The target is an ABM domain-containing protein from Pseudoalteromonas. Its binding site spans helices, strands and a loop, and combines hydrophobic side chains with charged residues and accessible backbone.

Target sequence: MTISHNNVNFIAHITPKPEHYQDCINAIQEILPATHAEAGCLRFELYENENRTQLTLVERFIDQAAFDFHHQQAYTKQVFTLYQGWLAKAVDIIAIKPL

The starting design is a 78-residue minibinder: ESELAREIERLEREALRLQREYVRLIQEENRVEAAIAEGSSPELERRDRELDRRIMRVFREFLRVNRELREVRRRLAQ

Backbone model:
């Protein structure tokens, strides 16, 4: 049994400036293959809201170390550098727990 | 009430400051890593590891400020 009760779950809300909405989609989609290939990544899925003003990442990692590993990767860091010019406000990253 | 609103503004500024610092450190690390690719040295490798540790510390503080923001916003909404 490989189920871990140390799993960490996150919601990330990304609010691009309107002129950069597609840029944010493209940058995040570019890192999906590498992120999904991380041994500790259990879920990393990108969604948008109905009126296309906010992107949402639904994330799950095997443990805190796996979450940290994802954020240490060059491809993840590059997305955050791009955000600085593209977002209307800071990324909102929310830790959540399963019931 | 106005106290909670002022605290939210302060935390929002702090979250933006931390996000900017995170990016600044990443850009510095990219320059160090470019230098390593041209010819590594013990000093450059040590600097790279130091930057990576600082980057992660700033990121964790950013997450902490985000948690505090959500808590204060929840209290204001009551």
């Amino acid at each position: 049994m490989t189920i871990s009760h140390n799993n960490v779950n996150f919601i990330a809300h990304i609010t691009p400036k309107p002129e950069h909405y597609q840029d944010c989609i493209n940058a995040i989609q570019e890192i999906l293959p590498a992120t999904h290939a991380e041994a500790g990544c259990l879920r990393f899925e990108l969604y948008e809201n109905e009126n296309r003003t906010q992107l949402t990442l639904v994330e799950r990692f095997i443990d805190q170390a796996a979450f940290d590993f994802h954020h240490q990767q060059a491809y993840t860091k590059q997305v955050f550098t791009l955000y600085q010019g593209w977002l209307a406000k800071a990324v909102d990253i929310i830790a959540i727990k399963p019931l | 009430e106005s106290e909670l609103a002022r605290e939210i503004e302060r935390l929002e500024r702090e979250a933006l400051r931390l996000q900017r610092e995170y990016v600044r450190l990443i850009q510095e690390e990219n320059r160090v890593e470019a230098a390593i690719a041209e010819g590594s040295s013990p000093e450059l490798e040590r600097r790279d590891r130091e930057l990576d540790r600082r980057i992660m510390r700033v990121f964790r503080e950013f997450l902490r400020v985000n948690r505090e923001l959500r808590e204060v916003r929840r209290r204001l909404a009551q």

All structures and outcomes here are computed predictions, and none comes from an assay.

On the binder's first helix, Q19 hydrogen-bonds to the backbone of target V91, while Y22, V23 and I26 cover target F80, T81, Q84 and K77. On its second, M56, F59, F62 and L63 lie across a surface that includes target F67, H71 and I93. Binder E29 and D52 both form salt bridges with target K77, and binder R60 and R70 pair with target D68 and D92, respectively. Each variant mutates the incumbent, the best binder so far, and is judged against it.

With Q19->K and Q27->N in the first helix, predicted affinity falls sharply. Binder Q27 only grazes target Q84, but Q19 rests on target A90 besides making its backbone bond. Lysine may be unable to replace that amide, though the variant cannot be placed reliably and neither mutation is tested alone.

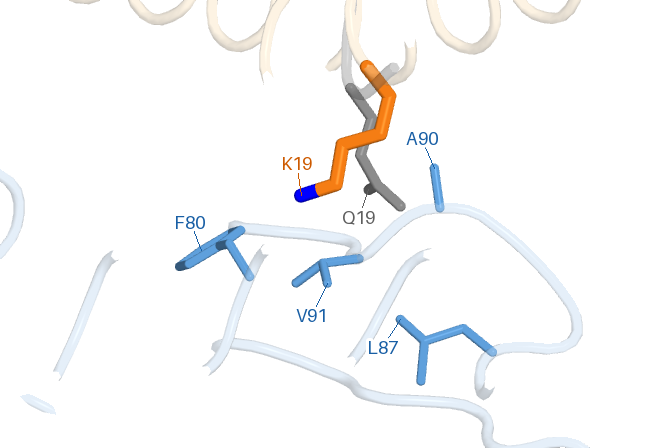
Q19->K is overlaid on the earlier pose near target F80, A90 and V91, with the old side chain gray, the new one orange and target residues blue. These views use one predicted model apiece and draw its polar contacts as dashes; some don't hold up in repeat predictions, and the text doesn't count them.

L16->M, E29->L, F59->I and R60->E bring a large predicted loss. No dependable complex emerges. The mutations remove salt-bridge partners of target K77 and D68 and the ring that contacts target F67, H71, F80 and I93. The new glutamate may also repel target D68.

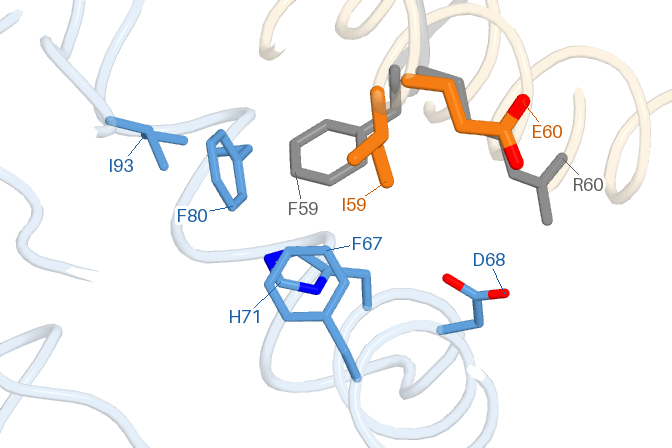
F59->I and R60->E are shown with target F67, D68, H71, F80 and I93.

The pair E29->I and F62->I is predicted to be very damaging, and its binding mode is uncertain. Isoleucine cannot form the salt bridge to target K77, and at position 62 it may cover less of target A90, V91 and I93 than the ring does.

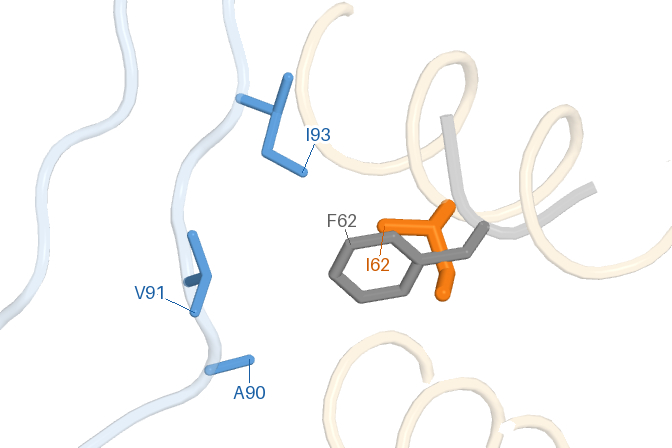
F62->I is shown beside target A90, V91 and I93.

For Y22->R, F59->Y, F62->Y and N66->D, predicted affinity is much lower. A charge replaces the ring on target F80, hydroxyls enter the hydrophobic contacts around target I93, and an acid appears near target D92. Too much polarity is a plausible cause, with no trustworthy structure to confirm it.

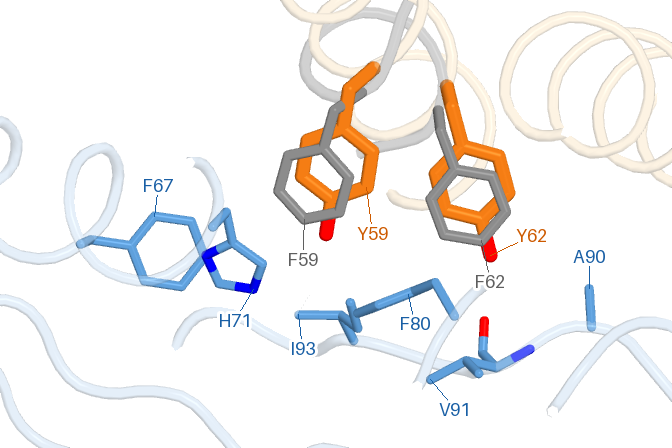
F59->Y and F62->Y are overlaid on the earlier pose near target F67, H71, F80 and I93.

Combining V23->I, I26->V, F59->W and L63->F has a strongly negative predicted effect. All stay hydrophobic, yet the binder no longer docks convincingly. Binder F59 and L63 share target F67 and I93, so enlarging both may crowd that patch, although the changes facing target T81 and K77 could also matter.

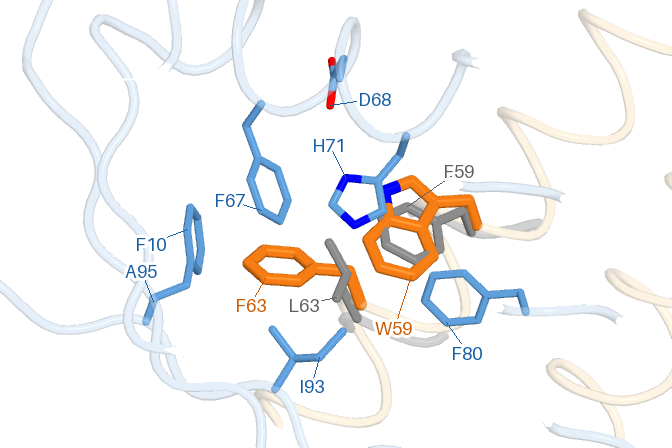
F59->W and L63->F are shown among target F10, F67, H71, F80 and I93.

Y22->M and I26->D make predicted affinity fall steeply. In the incumbent these positions lean on target F80 and K77, while the variant's placement is unresolved. Aspartate might seem a natural partner for lysine, but position 26 probably needs to cover the lysine's hydrocarbon stem.

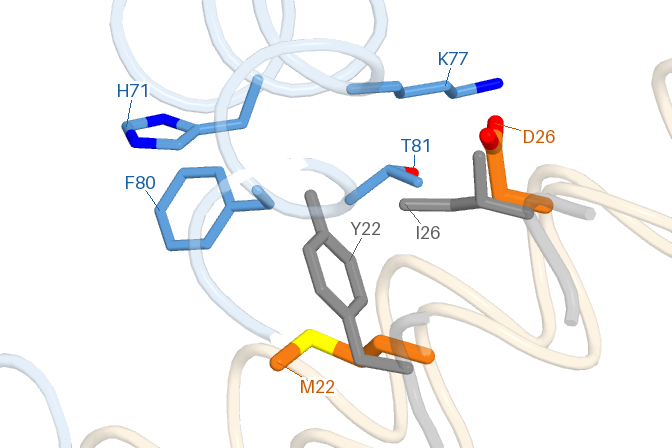
Y22->M and I26->D are shown with target H71, K77, F80 and T81.

L16->R, E29->K, D52->E and M56->V are predicted to be highly damaging, and leave no credible docking. One acid beside target K77 reverses its charge and the other lengthens. Valine also probably lacks methionine's reach across target D68, H71 and Q72.

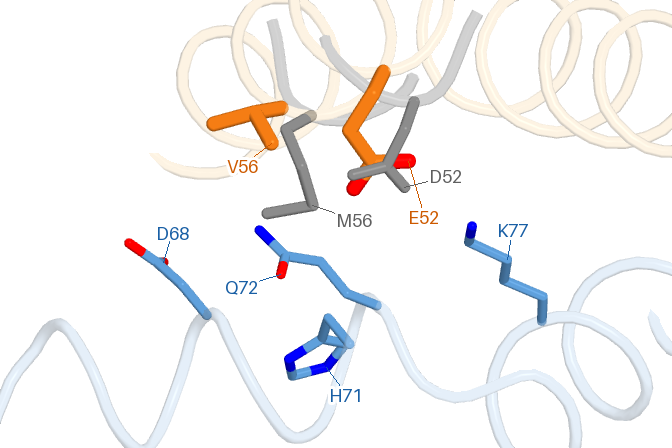
D52->E and M56->V are shown near target D68, H71, Q72 and K77.

With Y22->I, I26->V, Q27->E and I55->L, predicted affinity is lower. Binder V26 contacts target K77 and T81, and L55 settles against the same lysine, but I22 loses target F80 and E27 makes no lasting contact. The added packing apparently does not repay the losses.

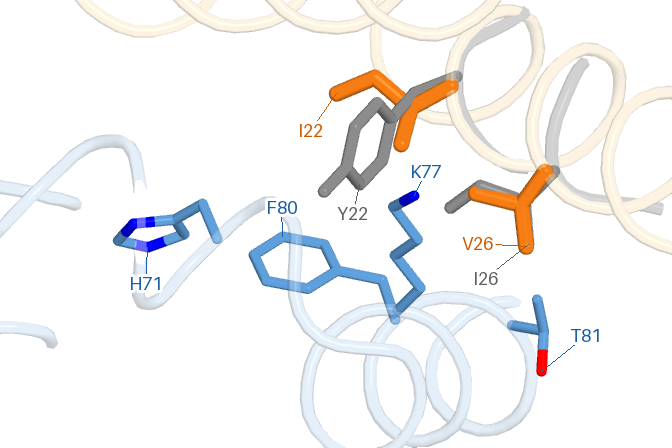
Y22->I and I26->V are shown beside target H71, K77, F80 and T81.

L16->A, Q19->E, V23->N and N66->L give a predicted loss. Binder N23 gains hydrogen bonds to target T81 and Q84, and L66 meets target V91. However, position 19 gives up its backbone bond and turns to target Q84, positions 16, 19 and 62 all leave target A90, and F59 leaves target I93. The new polar bonds seem a poor exchange for that hold on the loop.

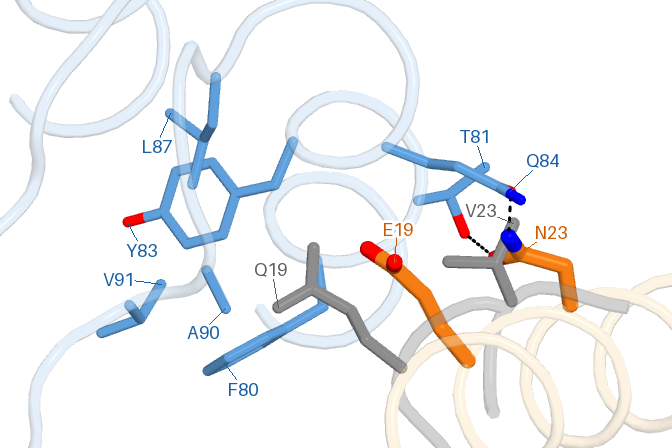
Q19->E and V23->N are shown with target T81, Q84, A90 and V91.

After E29->D and F59->I, predicted affinity is far lower. The complex is too uncertain to read contacts from. Aspartate keeps the charge that pairs with target K77, so suspicion leans toward isoleucine, whose branch near the backbone may fit badly against target F67 and H71.

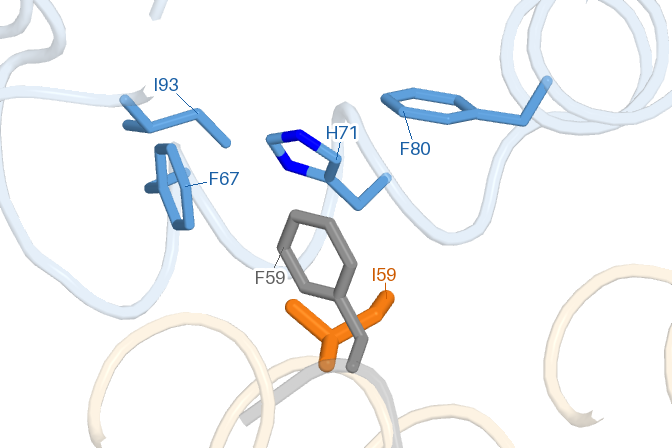
F59->I is shown among target F67, H71, F80 and I93.

The predicted effect of E29->W, N30->D, F62->L and L63->M is negative. Binder W29 trades a salt bridge for packing against target A74 and K77, L62 and D30 make no lasting contact, and M63 keeps only target I93. Binder Q19 also loses its hold on target A90 and V91, although N66 picks up a bond to the latter's backbone.

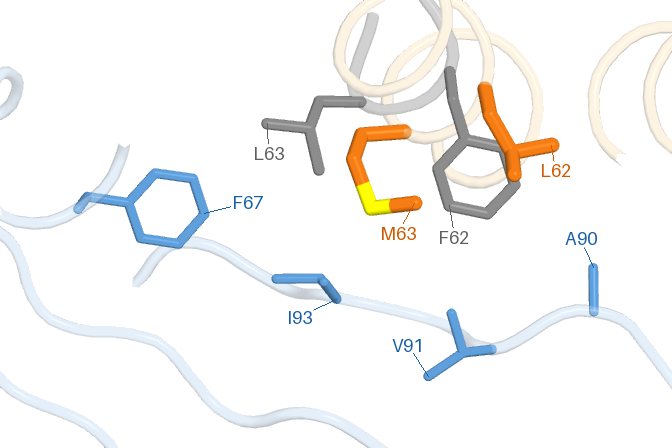
F62->L and L63->M are shown near target F67, A90, V91 and I93.

E29->F, M56->E, R60->P and N66->L lead to a large predicted loss. No reliable arrangement is found, and several causes are possible. Target K77 and D68 each lose a charged partner, glutamate lands beside target D68, and proline probably disrupts the second helix.

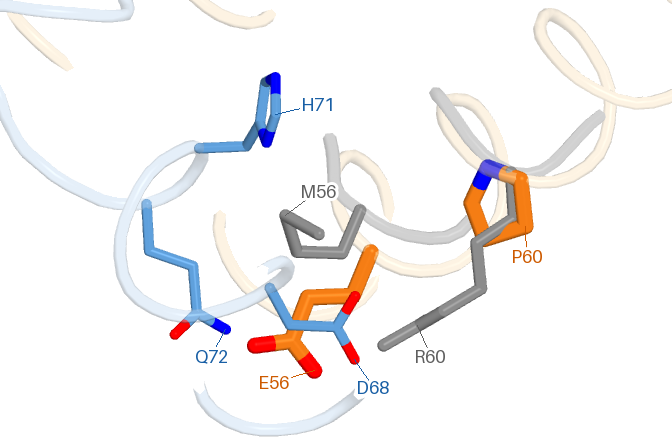
M56->E and R60->P are overlaid on the earlier pose beside target D68, H71 and Q72.

Y22->I with L63->F is predicted to be tolerated, without a clear gain, so the starting design remains the incumbent. Binder F63 reaches target F10 while keeping target F67 and I93, but F59 loses those two, F62 leaves target A90, and I22 only brushes target F80. Gains and losses appear to cancel.

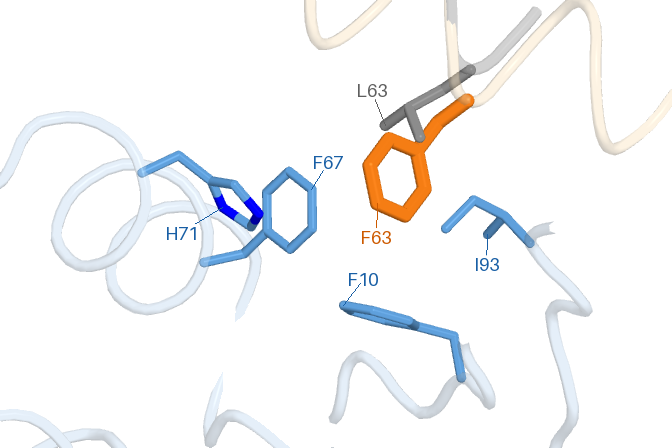
L63->F is shown with target F10, F67, H71 and I93.

With R20->A, E29->D, L63->M and N66->L, predicted affinity falls. Binder A20 still skims target Q84, D29 keeps the salt bridge to target K77, M63 exchanges target F67 for F10, and L66 lies against target D92 and I93. These contacts do not clearly explain the loss.

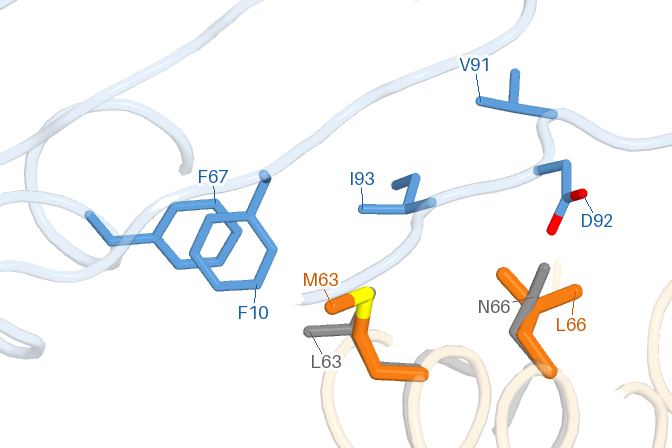
L63->M and N66->L are shown beside target F10, F67, D92 and I93.

Y22->I, V23->K, E33->A and V58->D are predicted to be severely damaging, with no settled binding mode. Lysine may be too long where valine sits against target T81 and Q84. Binder E33 and V58 have no lasting target partner, though an acid at 58 could unsettle the binder's own fold.

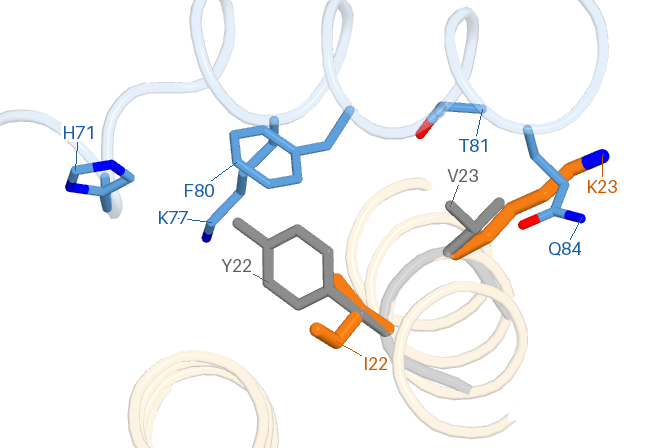
Y22->I and V23->K are shown with target H71, K77, F80, T81 and Q84.

With E21->R and L63->M, predicted affinity rises, and both are carried forward in a new incumbent. Binder M63 adds target F10 while retaining target F67 and I93, whereas R21 has no lasting partner on the target. Elsewhere, binder Y22 bonds to the backbone of target H71, binder R73 pairs with target D92, and F62 leaves target A90. Methionine at 63 also appears in losing variants, so any benefit from it probably depends on its surroundings.

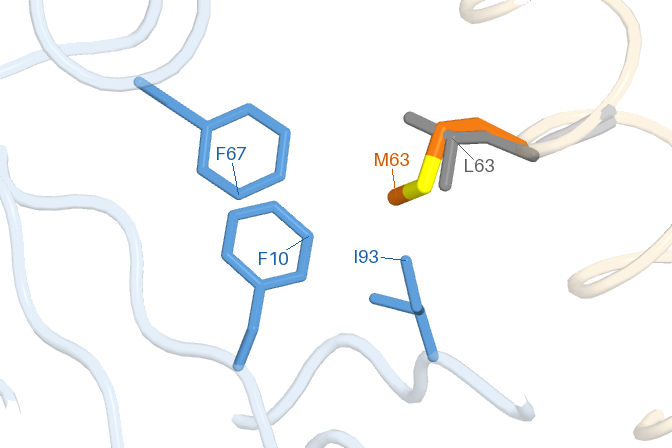
L63->M is shown among target F10, F67 and I93.

Y22->M, F59->L, F62->L and R64->E produce a large predicted gain, and all four pass into the incumbent. Binder M22 keeps target F80 but drops the backbone bond to target H71. L59 holds target F67 and H71 while releasing I93, L62 leaves target I93 and only skims A90 and V91, and position 64 stays off the interface. Binder L16 now rests on target A90 and D52 bonds to target Q72, while R60, N66 and R73 lose polar links to target D68, I93 and D92, respectively. Replacing three rings with slimmer side chains may let the helices seat better, but the contacts alone do not explain so large a change.

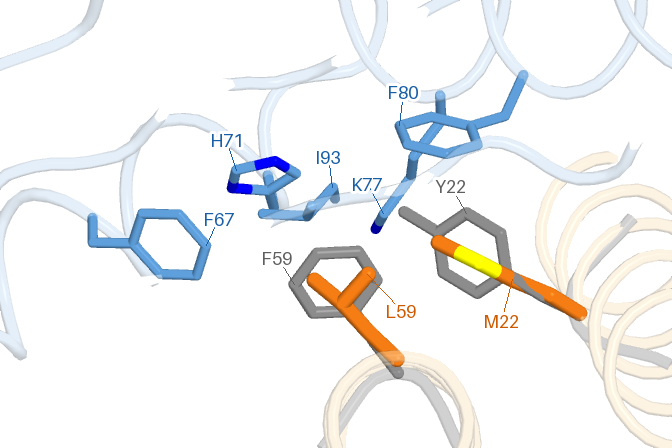
Y22->M and F59->L are shown with target F67, H71, K77, F80 and I93.

L62->I with M63->L leaves predicted affinity about the same, and the incumbent stays. Binder L63 touches target F10, F67 and I93 just as methionine does, I62 makes no lasting contact, and N66 shifts its backbone bond from target V91 to I93. In this setting, position 62 seems to contribute little and either side chain serves at 63.

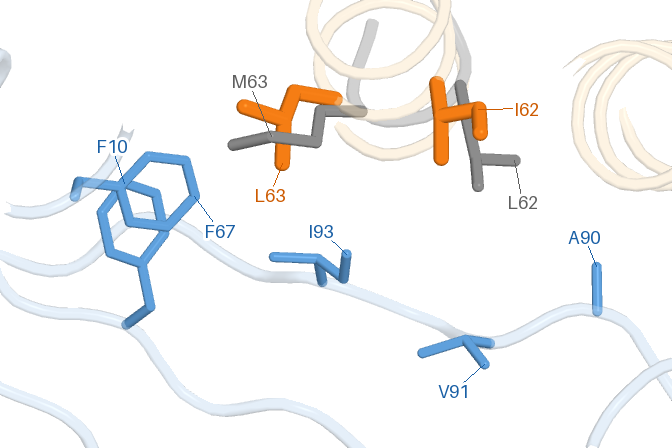
L62->I and M63->L are shown near target F10, F67, A90, V91 and I93.

The best design overall carries E21->R, Y22->M, F59->L, F62->L, L63->M and R64->E. Its predicted affinity is far higher than the starting design's, and its interface is modelled with confidence.

Final sequence: ESELAREIERLEREALRLQRRMVRLIQEENRVEAAIAEGSSPELERRDRELDRRIMRVLRELMEVNRELREVRRRLAQ

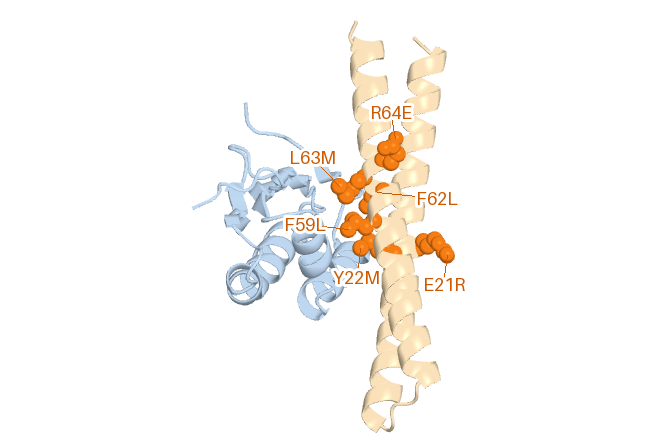
The whole final complex is shown with the target pale blue, the binder pale orange and the side chains that differ from the start as orange spheres.

The predictions favor a binder with a hydrophobic center of moderate bulk, although no mutation is tested alone. That means methionine at 22 on target F80, leucine at 59 against target F67 and H71, and methionine or leucine at 63 across target F10, F67 and I93. Binder L16, V23, I26 and M56 extend the packing, and position 62 needs no ring in that setting. Around this center, the favored design keeps amides at 19 and 66 for the backbone of target V91, acids at 29 and 52 for target K77, and arginine at 70 for target D92.

The changes to avoid are those seen only alongside predicted losses: isoleucine, tyrosine or tryptophan at 59, a charge at 19, 22, 23, 26, 56 or 58, glutamate or proline at 60, and every replacement tried for binder E29.